# Nanobody variants against a RelE/ParE family toxin

The target is a type II toxin-antitoxin system RelE/ParE family toxin from Opitutae.

Target sequence: MQIRHLKEAVADARREYLFWQKQRAGLEKEFAEEFEAAIRAISLSPDGYVRVSKKRELRRFYEKRFHTQIIYEHLPEENLLQIVRVYNARMNPFRFVPEE

Starting nanobody, numbered sequentially along the chain: DVQLVESGGGLVQPGGSLRLSCAASGFTFSDYAMGWFRQAPGKEREFIGAINWNGSFTYYAVSEKGRFTISRDNSKNTLYLQMNSLRPEDTAVYYCAATKYYSGSLQHELGADYWGQGTLVTVSS

Here is the predicted structure of the unmutated complex.
């Protein structure tokens, strides 16, 4: 399965990386490891997480340690997993879940 | 000064194998995620794959179909690309890239902080 990070998701993840770096040196690497492990877990069970849109296959994964929310889309006909947005639970999810 | 220097390119017959190396200097290699790209004549540079700083995660472009393997040796400050079952369409200049963020960001060229100058691979009978 191909895993594609949209440009917006890359920018989101960099924001979170830099946030954790400012909290304590080394946390940014731990964040990135948990984030990439979460991506791997999604790829192993792409339809196993909660839907957040009825008209698209948008789903949300919750990474518990850093409270990272990962919005993704599984496109099985293309054998594709798209990482759409990334945000922290402290943030308003309305800004990160795409509307139709 | 940051340097990424690719080596191991050359002429190889179809079905052959090559191992490319990327030697890094001027930064703490173990703090960086690394990736490989290639650019065929007249085409845009394309992503091949990426590896995080400790080697625990790798990403590959689907076009490679398991023929290529990315690895790194942090004790030697070196990134590797093992290429097997080479085809004429693999002919390209191969580049390594580095980023301090996470390895998935290397799927976009703007996600790289540093680039090598490239090594030419020619697959021809």
């Amino acid at each position: 399965m191909q895993i594609r990070h949209l440009k917006e998701a890359v920018a989101d993840a960099r924001r979170e990386y830099l946030f954790w770096q400012k909290q304590r040196a080394g946390l940014e690497k731990e964040f990135a490891e948990e984030f990439e492990a979460a991506i791997r877990a999604i790829s192993l069970s792409p339809d196993g997480y909660v839907r957040v849109s009825k008209k698209r296959e948008l789903r949300r994964f919750y990474e518990k340690r850093f409270h990272t929310q990962i919005i993704y889309e599984h496109l099985p006909e293309e054998n594709l997993l798209q990482i759409v947005r990334v945000y922290n639970a402290r943030m308003n999810p309305f800004r990160f879940v795409p509307e139709e | 000064d940051v340097q990424l220097v690719e080596s191991g390119g050359g002429l190889v017959q179809p079905g052959g194998s090559l191992r490319l190396s990327c030697a890094a200097s001027g930064f703490t290699f173990s703090d960086y995620a690394m990736g490989w790209f290639r650019q065929a004549p007249g085409k845009e540079r394309e992503f091949i794959g990426a590896i995080n700083w400790n080697g625990s995660f790798t990403y590959y472009a689907v076009s490679e179909k398991g023929r290529f393997t990315i690895s790194r040796d942090n004790s030697k400050n070196t990134l590797y690309l093992q290429m097997n079952s080479l085809r004429p369409e693999d002919t390209a200049v191969y580049y390594c890239a580095a980023t301090k963020y996470y390895s998935g960001s290397l799927q976009h060229e703007l996600g790289a902080d540093y680039w090598g100058q490239g090594t030419l691979v020619t697959v021809s009978s």

All structures and binding outcomes here are computed predictions, and none comes from an assay.

## Mutant 1: W53R

Q: In which direction does predicted affinity move with W53R in the binder's CDR2?

A: Sharply downward. W53 rests against target K29, A32 and E33. The arginine mutant cannot be placed reliably on the target, so no new contacts explain the drop. The starting design remains the baseline, the best design so far.

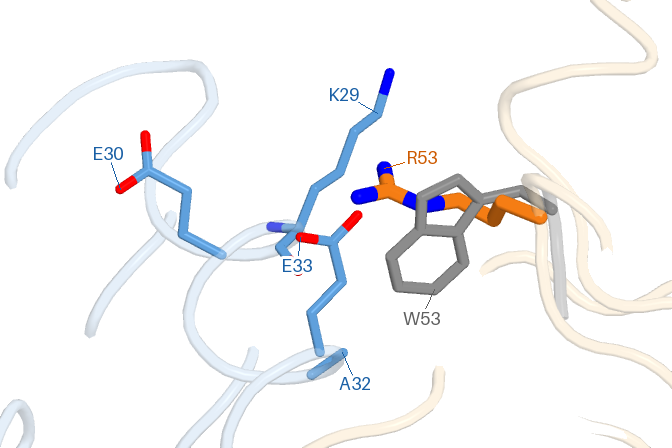
W53R overlaid on the starting pose, with the old side chain gray, the new one orange, and target K29, E30, A32 and E33 blue. Only one of the repeated predictions is pictured each time, with dashes for its possible hydrogen bonds; the discussion ignores those that don't recur across predictions.

## Mutant 2: L110D

Q: Is predicted binding worse or better with L110D in CDR3?

A: Better. The leucine has no consistent partner, whereas aspartate forms a salt bridge with target K7. Binder Y59 also gains packing and a hydrogen bond with target H5. Pairing the lysine with a negative charge probably helps, and L110D joins the baseline.

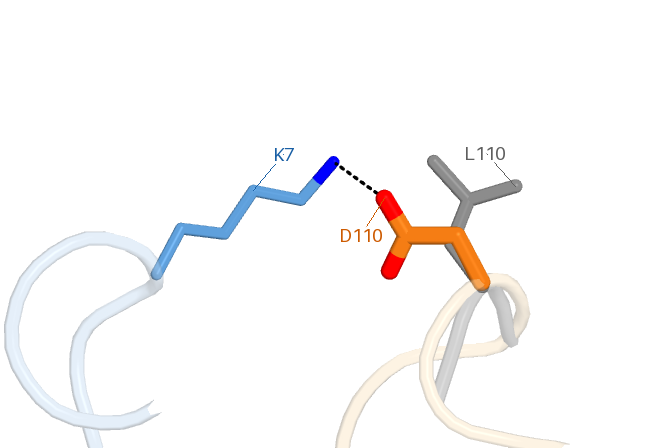
L110D beside target K7.

## Mutant 3: F57K

Q: Is F57K in CDR2 expected to increase affinity?

A: No; a large decrease is expected. The phenyl ring lies against target E36 and R40, while the lysine mutant has no dependable modelled pose. Losing a broad, flat surface and placing a positive charge near R40 may both hurt.

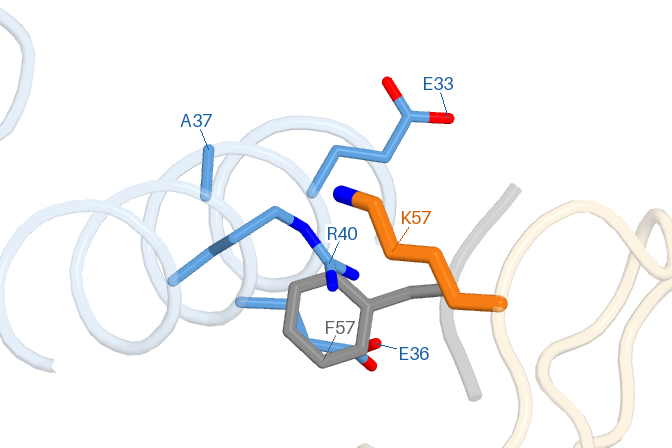
F57K with target E33, E36, A37 and R40.

## Mutant 4: F57Y

Q: With F57Y, would you predict a stronger or weaker binder?

A: Weaker. Tyrosine keeps the packing against target E36 and R40 and adds a hydrogen bond to the E36 backbone. However, binder Y59 loses its hold on target H5, which suggests that accommodating the hydroxyl has a cost nearby.

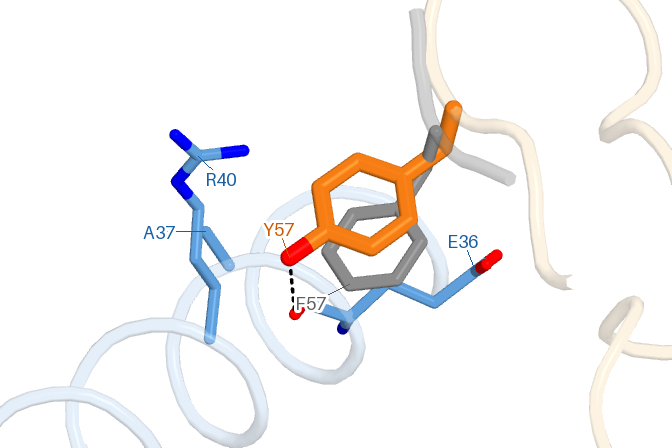
F57Y with target E36, A37 and R40.

## Mutant 5: H108E

Q: Which way does computed affinity move with H108E in CDR3?

A: Far downward. Glutamate still touches target K7 but lacks the histidine's hydrogen bond to the target H5 backbone, and binder Y59 loses its bond to H5 too. The backbone bond appears to matter more here than a charge that complements K7.

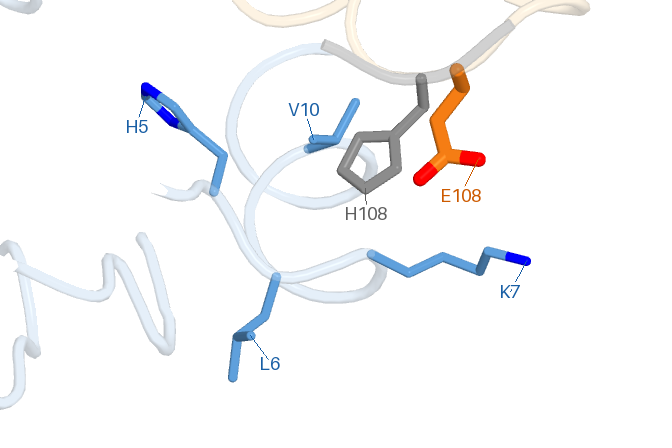
H108E with target H5, L6, K7 and V10.

## Mutant 6: Q107H

Q: Is modelled binding worse or better with Q107H in CDR3?

A: Worse. Glutamine hydrogen-bonds to the backbone of target I3 and H5, whereas histidine only leans on target R4. Binder Y59 and Y102 also lose contacts. The ring probably cannot match the reach and geometry of the flexible amide.

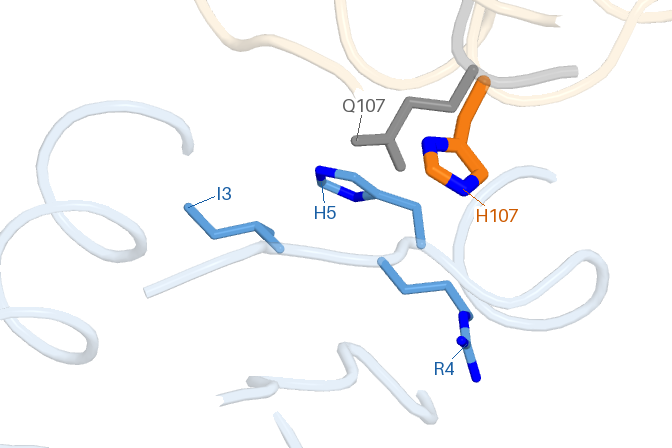
Q107H with target I3, R4 and H5.

## Mutant 7: S56T

Q: Is S56T in CDR2 expected to increase affinity?

A: No; essentially no change is expected. Serine only grazes target E33 and R40. Threonine gains a hydrogen bond to R40 through its backbone, with no evident benefit, so the baseline keeps S56.

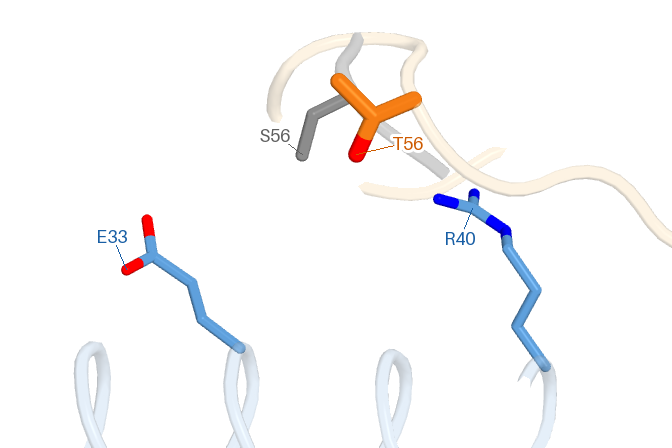
S56T near target E33 and R40.

## Mutant 8: S103R

Q: If S103R is made in CDR3, is the predicted result a stronger or weaker binder?

A: Much weaker. Serine hydrogen-bonds to target E36 through both its backbone and its hydroxyl. Arginine trades these bonds for packing and a salt bridge with E36, while binder Y59 and Y102 lose contacts. Its bulk likely disrupts a close fit despite the favorable charge.

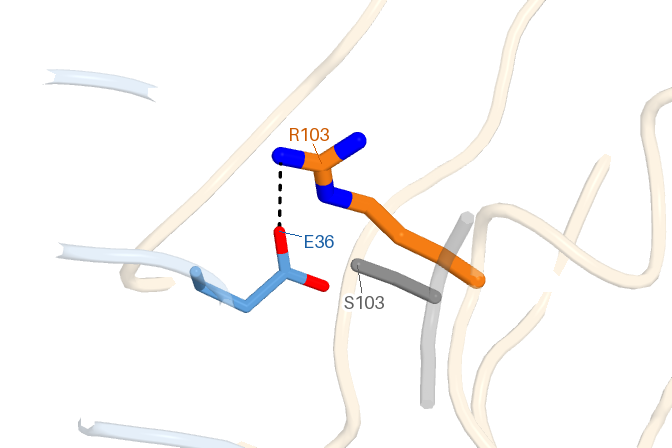
S103R beside target E36.

## Mutant 9: Q107G

Q: In which direction does predicted affinity move with Q107G?

A: Steeply downward. Glycine removes the amide that bonds to the backbone of target I3 and H5, and the mutant's placement becomes uncertain. Together with Q107H, this suggests that the glutamine anchors CDR3 to the target's strand.

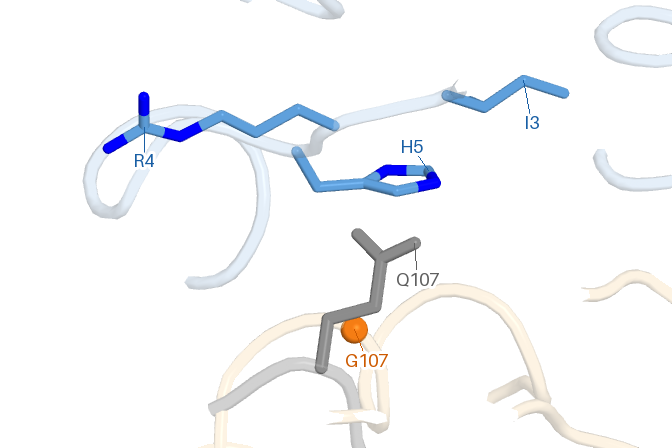
Q107G with target I3, R4 and H5.

## Mutant 10: D31E

Q: Is computed binding worse or better with D31E in CDR1?

A: Neither; it is about the same. Aspartate forms a salt bridge with target K29, while the longer glutamate simply rests against it. That bridge seems to contribute little, and the baseline keeps D31.

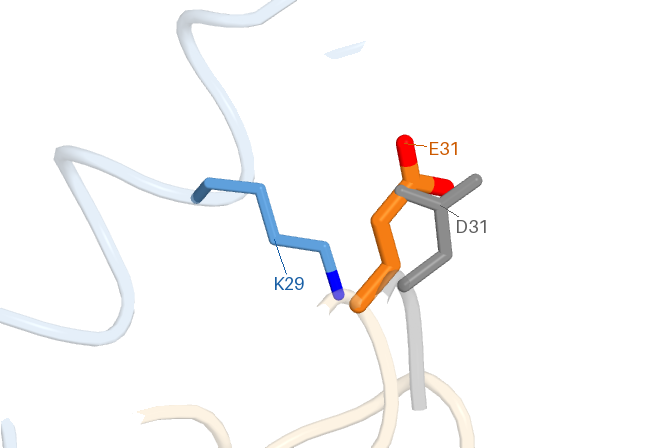
D31E beside target K29.

## Mutant 11: W53R

Q: On the baseline carrying L110D, is W53R expected to increase affinity?

A: Yes, an increase is expected. The contacts do not explain it: arginine only brushes target K29, A32 and E33, where tryptophan packs, and binder F57 loses contact with target E36. This mutant differs from mutant 1 only by L110D, so the salt bridge to target K7 may steady the complex enough to accept arginine. W53R joins the baseline.

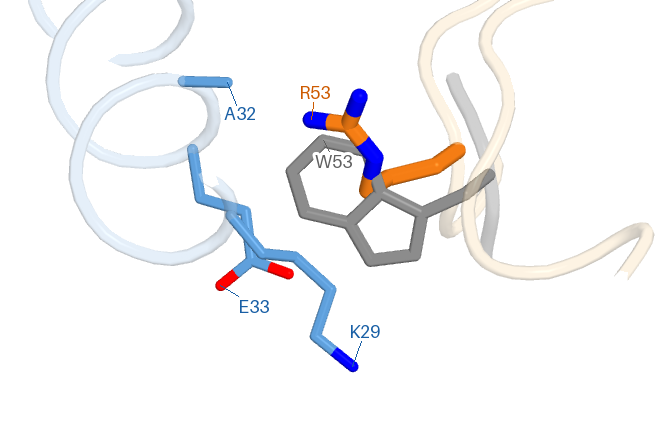
W53R with target K29, A32 and E33.

## Mutant 12: G104S

Q: With G104S in CDR3, would you predict a stronger or weaker binder?

A: Much weaker. Glycine makes only glancing contact with target H5 and V10. Serine presses against H5 and hydrogen-bonds to it, but binder Y102 loses its bond to H5, and binder Y59 and F57 lose packing. Despite new bonds elsewhere, even this small side chain appears to crowd its neighbors.

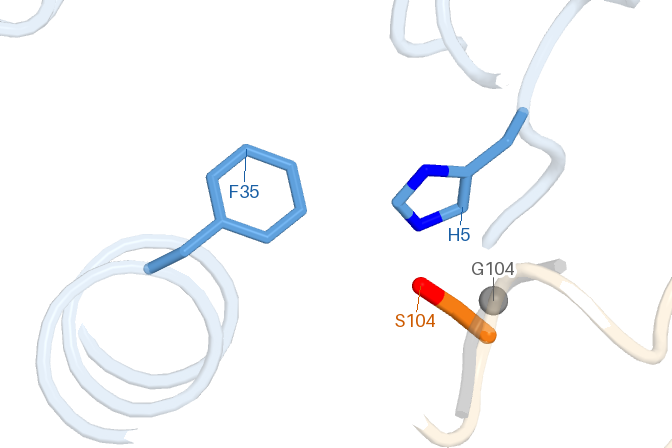
G104S with target H5 and F35.

## Mutant 13: N54T

Q: Which way does modelled affinity move with N54T in CDR2?

A: Upward. In the current baseline N54 has no stable partner, whereas threonine hydrogen-bonds to target E33. Binder N52 gains a bond to E33 and packing against target E36, and binder R53 settles against E33. Threonine may help organize the loop around this glutamate. N54T joins the baseline.

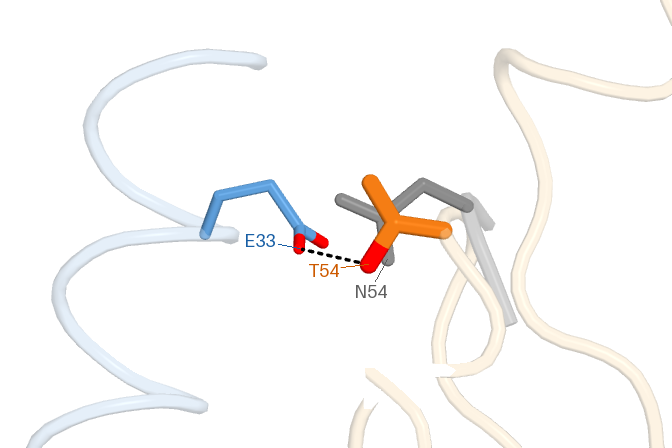
N54T beside target E33.

## Mutant 14: Y102L

Q: Is predicted binding worse or better with Y102L in CDR3?

A: Worse. Tyrosine hydrogen-bonds to target H5 and nestles among H5, V10, A13, F35, E36 and I39. Leucine reaches only target A13, A32 and F35, and CDR2 loses contacts with target E33. A smaller, purely hydrophobic side chain seems unable to replace the ring and its hydroxyl.

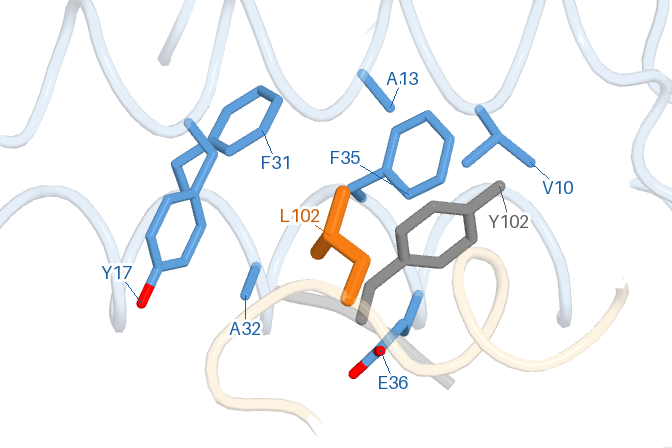
Y102L with target residues including V10, A13, A32, F35 and E36.

## Mutant 15: R53T

Q: Is R53T in CDR2 expected to increase affinity?

A: No; a large decrease is expected. In this baseline, arginine lies against target E33 and forms a salt bridge with it. Threonine makes no lasting contact, probably because it is too short, and binder N52 and T54 also lose their bonds to E33.

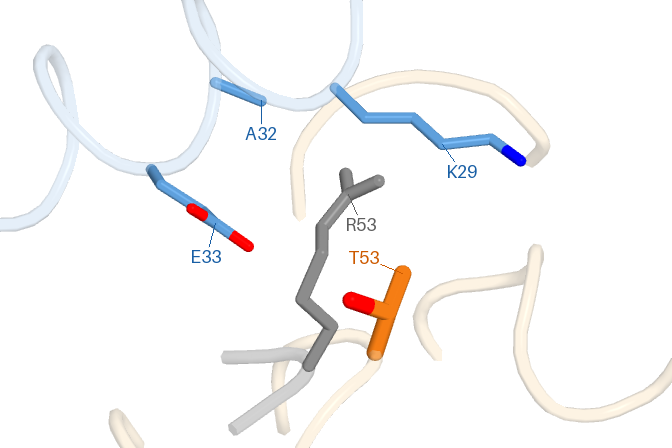
R53T with target K29, A32 and E33.

## Mutant 16: S56R

Q: If S56R is made in CDR2, is the predicted result a stronger or weaker binder?

A: Neither; it is comparable to the baseline. Serine hardly reaches target R40. Arginine forms a salt bridge with target E33, but binder R53 loses its own bridge there, so one pairing apparently just replaces another. S56 stays.

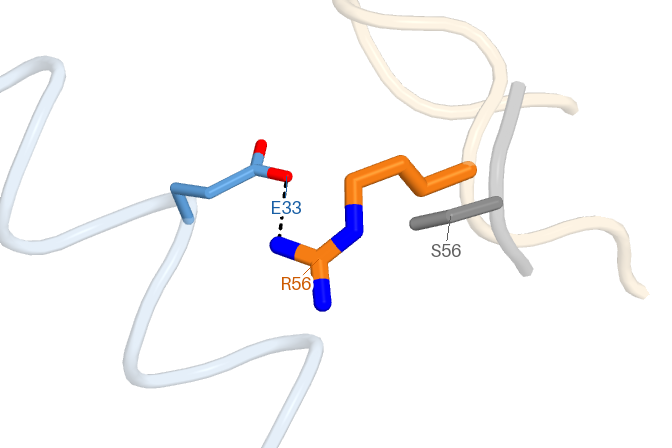
S56R beside target E33.

## Mutant 17: H108L

Q: In which direction does computed affinity move with H108L in CDR3?

A: Sharply downward. Leucine keeps the packing against target K7 and V10, but its side chain cannot hydrogen-bond to the target H5 backbone. The binder shifts, and its T54 and Y102 lose contacts. As with H108E, the missing backbone bond is the likely cause.

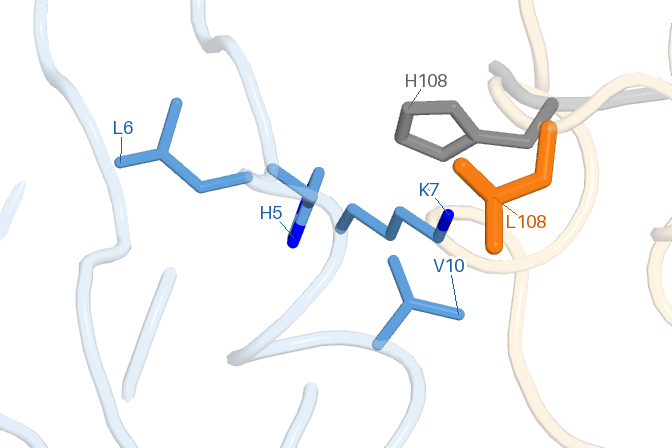
H108L with target H5, L6, K7 and V10.

## What this target wants from a binder

The best design is mutant 13, which carries L110D, W53R and N54T. It is predicted to bind far better than the starting nanobody, and its interface is modelled with confidence.

Final sequence: DVQLVESGGGLVQPGGSLRLSCAASGFTFSDYAMGWFRQAPGKEREFIGAINRTGSFTYYAVSEKGRFTISRDNSKNTLYLQMNSLRPEDTAVYYCAATKYYSGSLQHEDGADYWGQGTLVTVSS

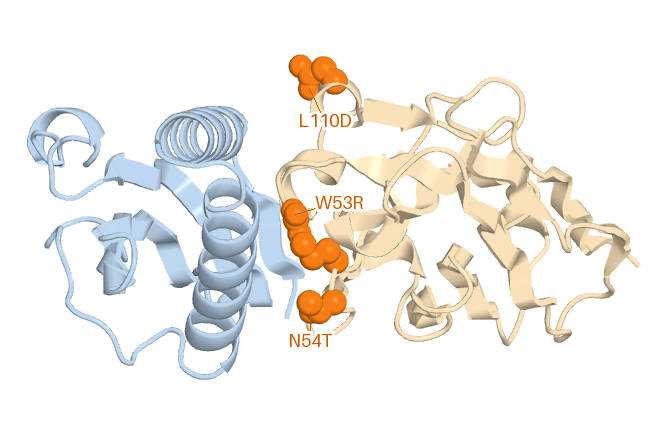
The final complex, with the target pale blue, the binder pale orange, and the side chains from W53R, N54T and L110D as orange spheres.

In CDR3, the predictions favor side chains that hydrogen-bond to the backbone of the target's strand: Q107 at I3 and H5, and H108 at H5. Nearby, they favor an acidic D110 facing target K7. They also favor a large aromatic Y102 between target H5 and the helices, a small polar S103 at target E36, and the room left by G104.

In CDR2, the predictions favor a plain phenyl ring at F57 against target I3, I39 and R40, and a polar cluster of N52, R53 and T54 around target E33. The long, positive R53 is favored only in designs that carry D110. Binder positions 31 and 56 tolerate the edits tried but gain nothing from them.

The predictions argue against adding bulk at binder positions 103 and 104, replacing the ring at 57 or 102, and giving up the backbone bonds made by 107 and 108. A new salt bridge or hydrogen bond is not enough to improve predicted binding if it displaces contacts that are already working.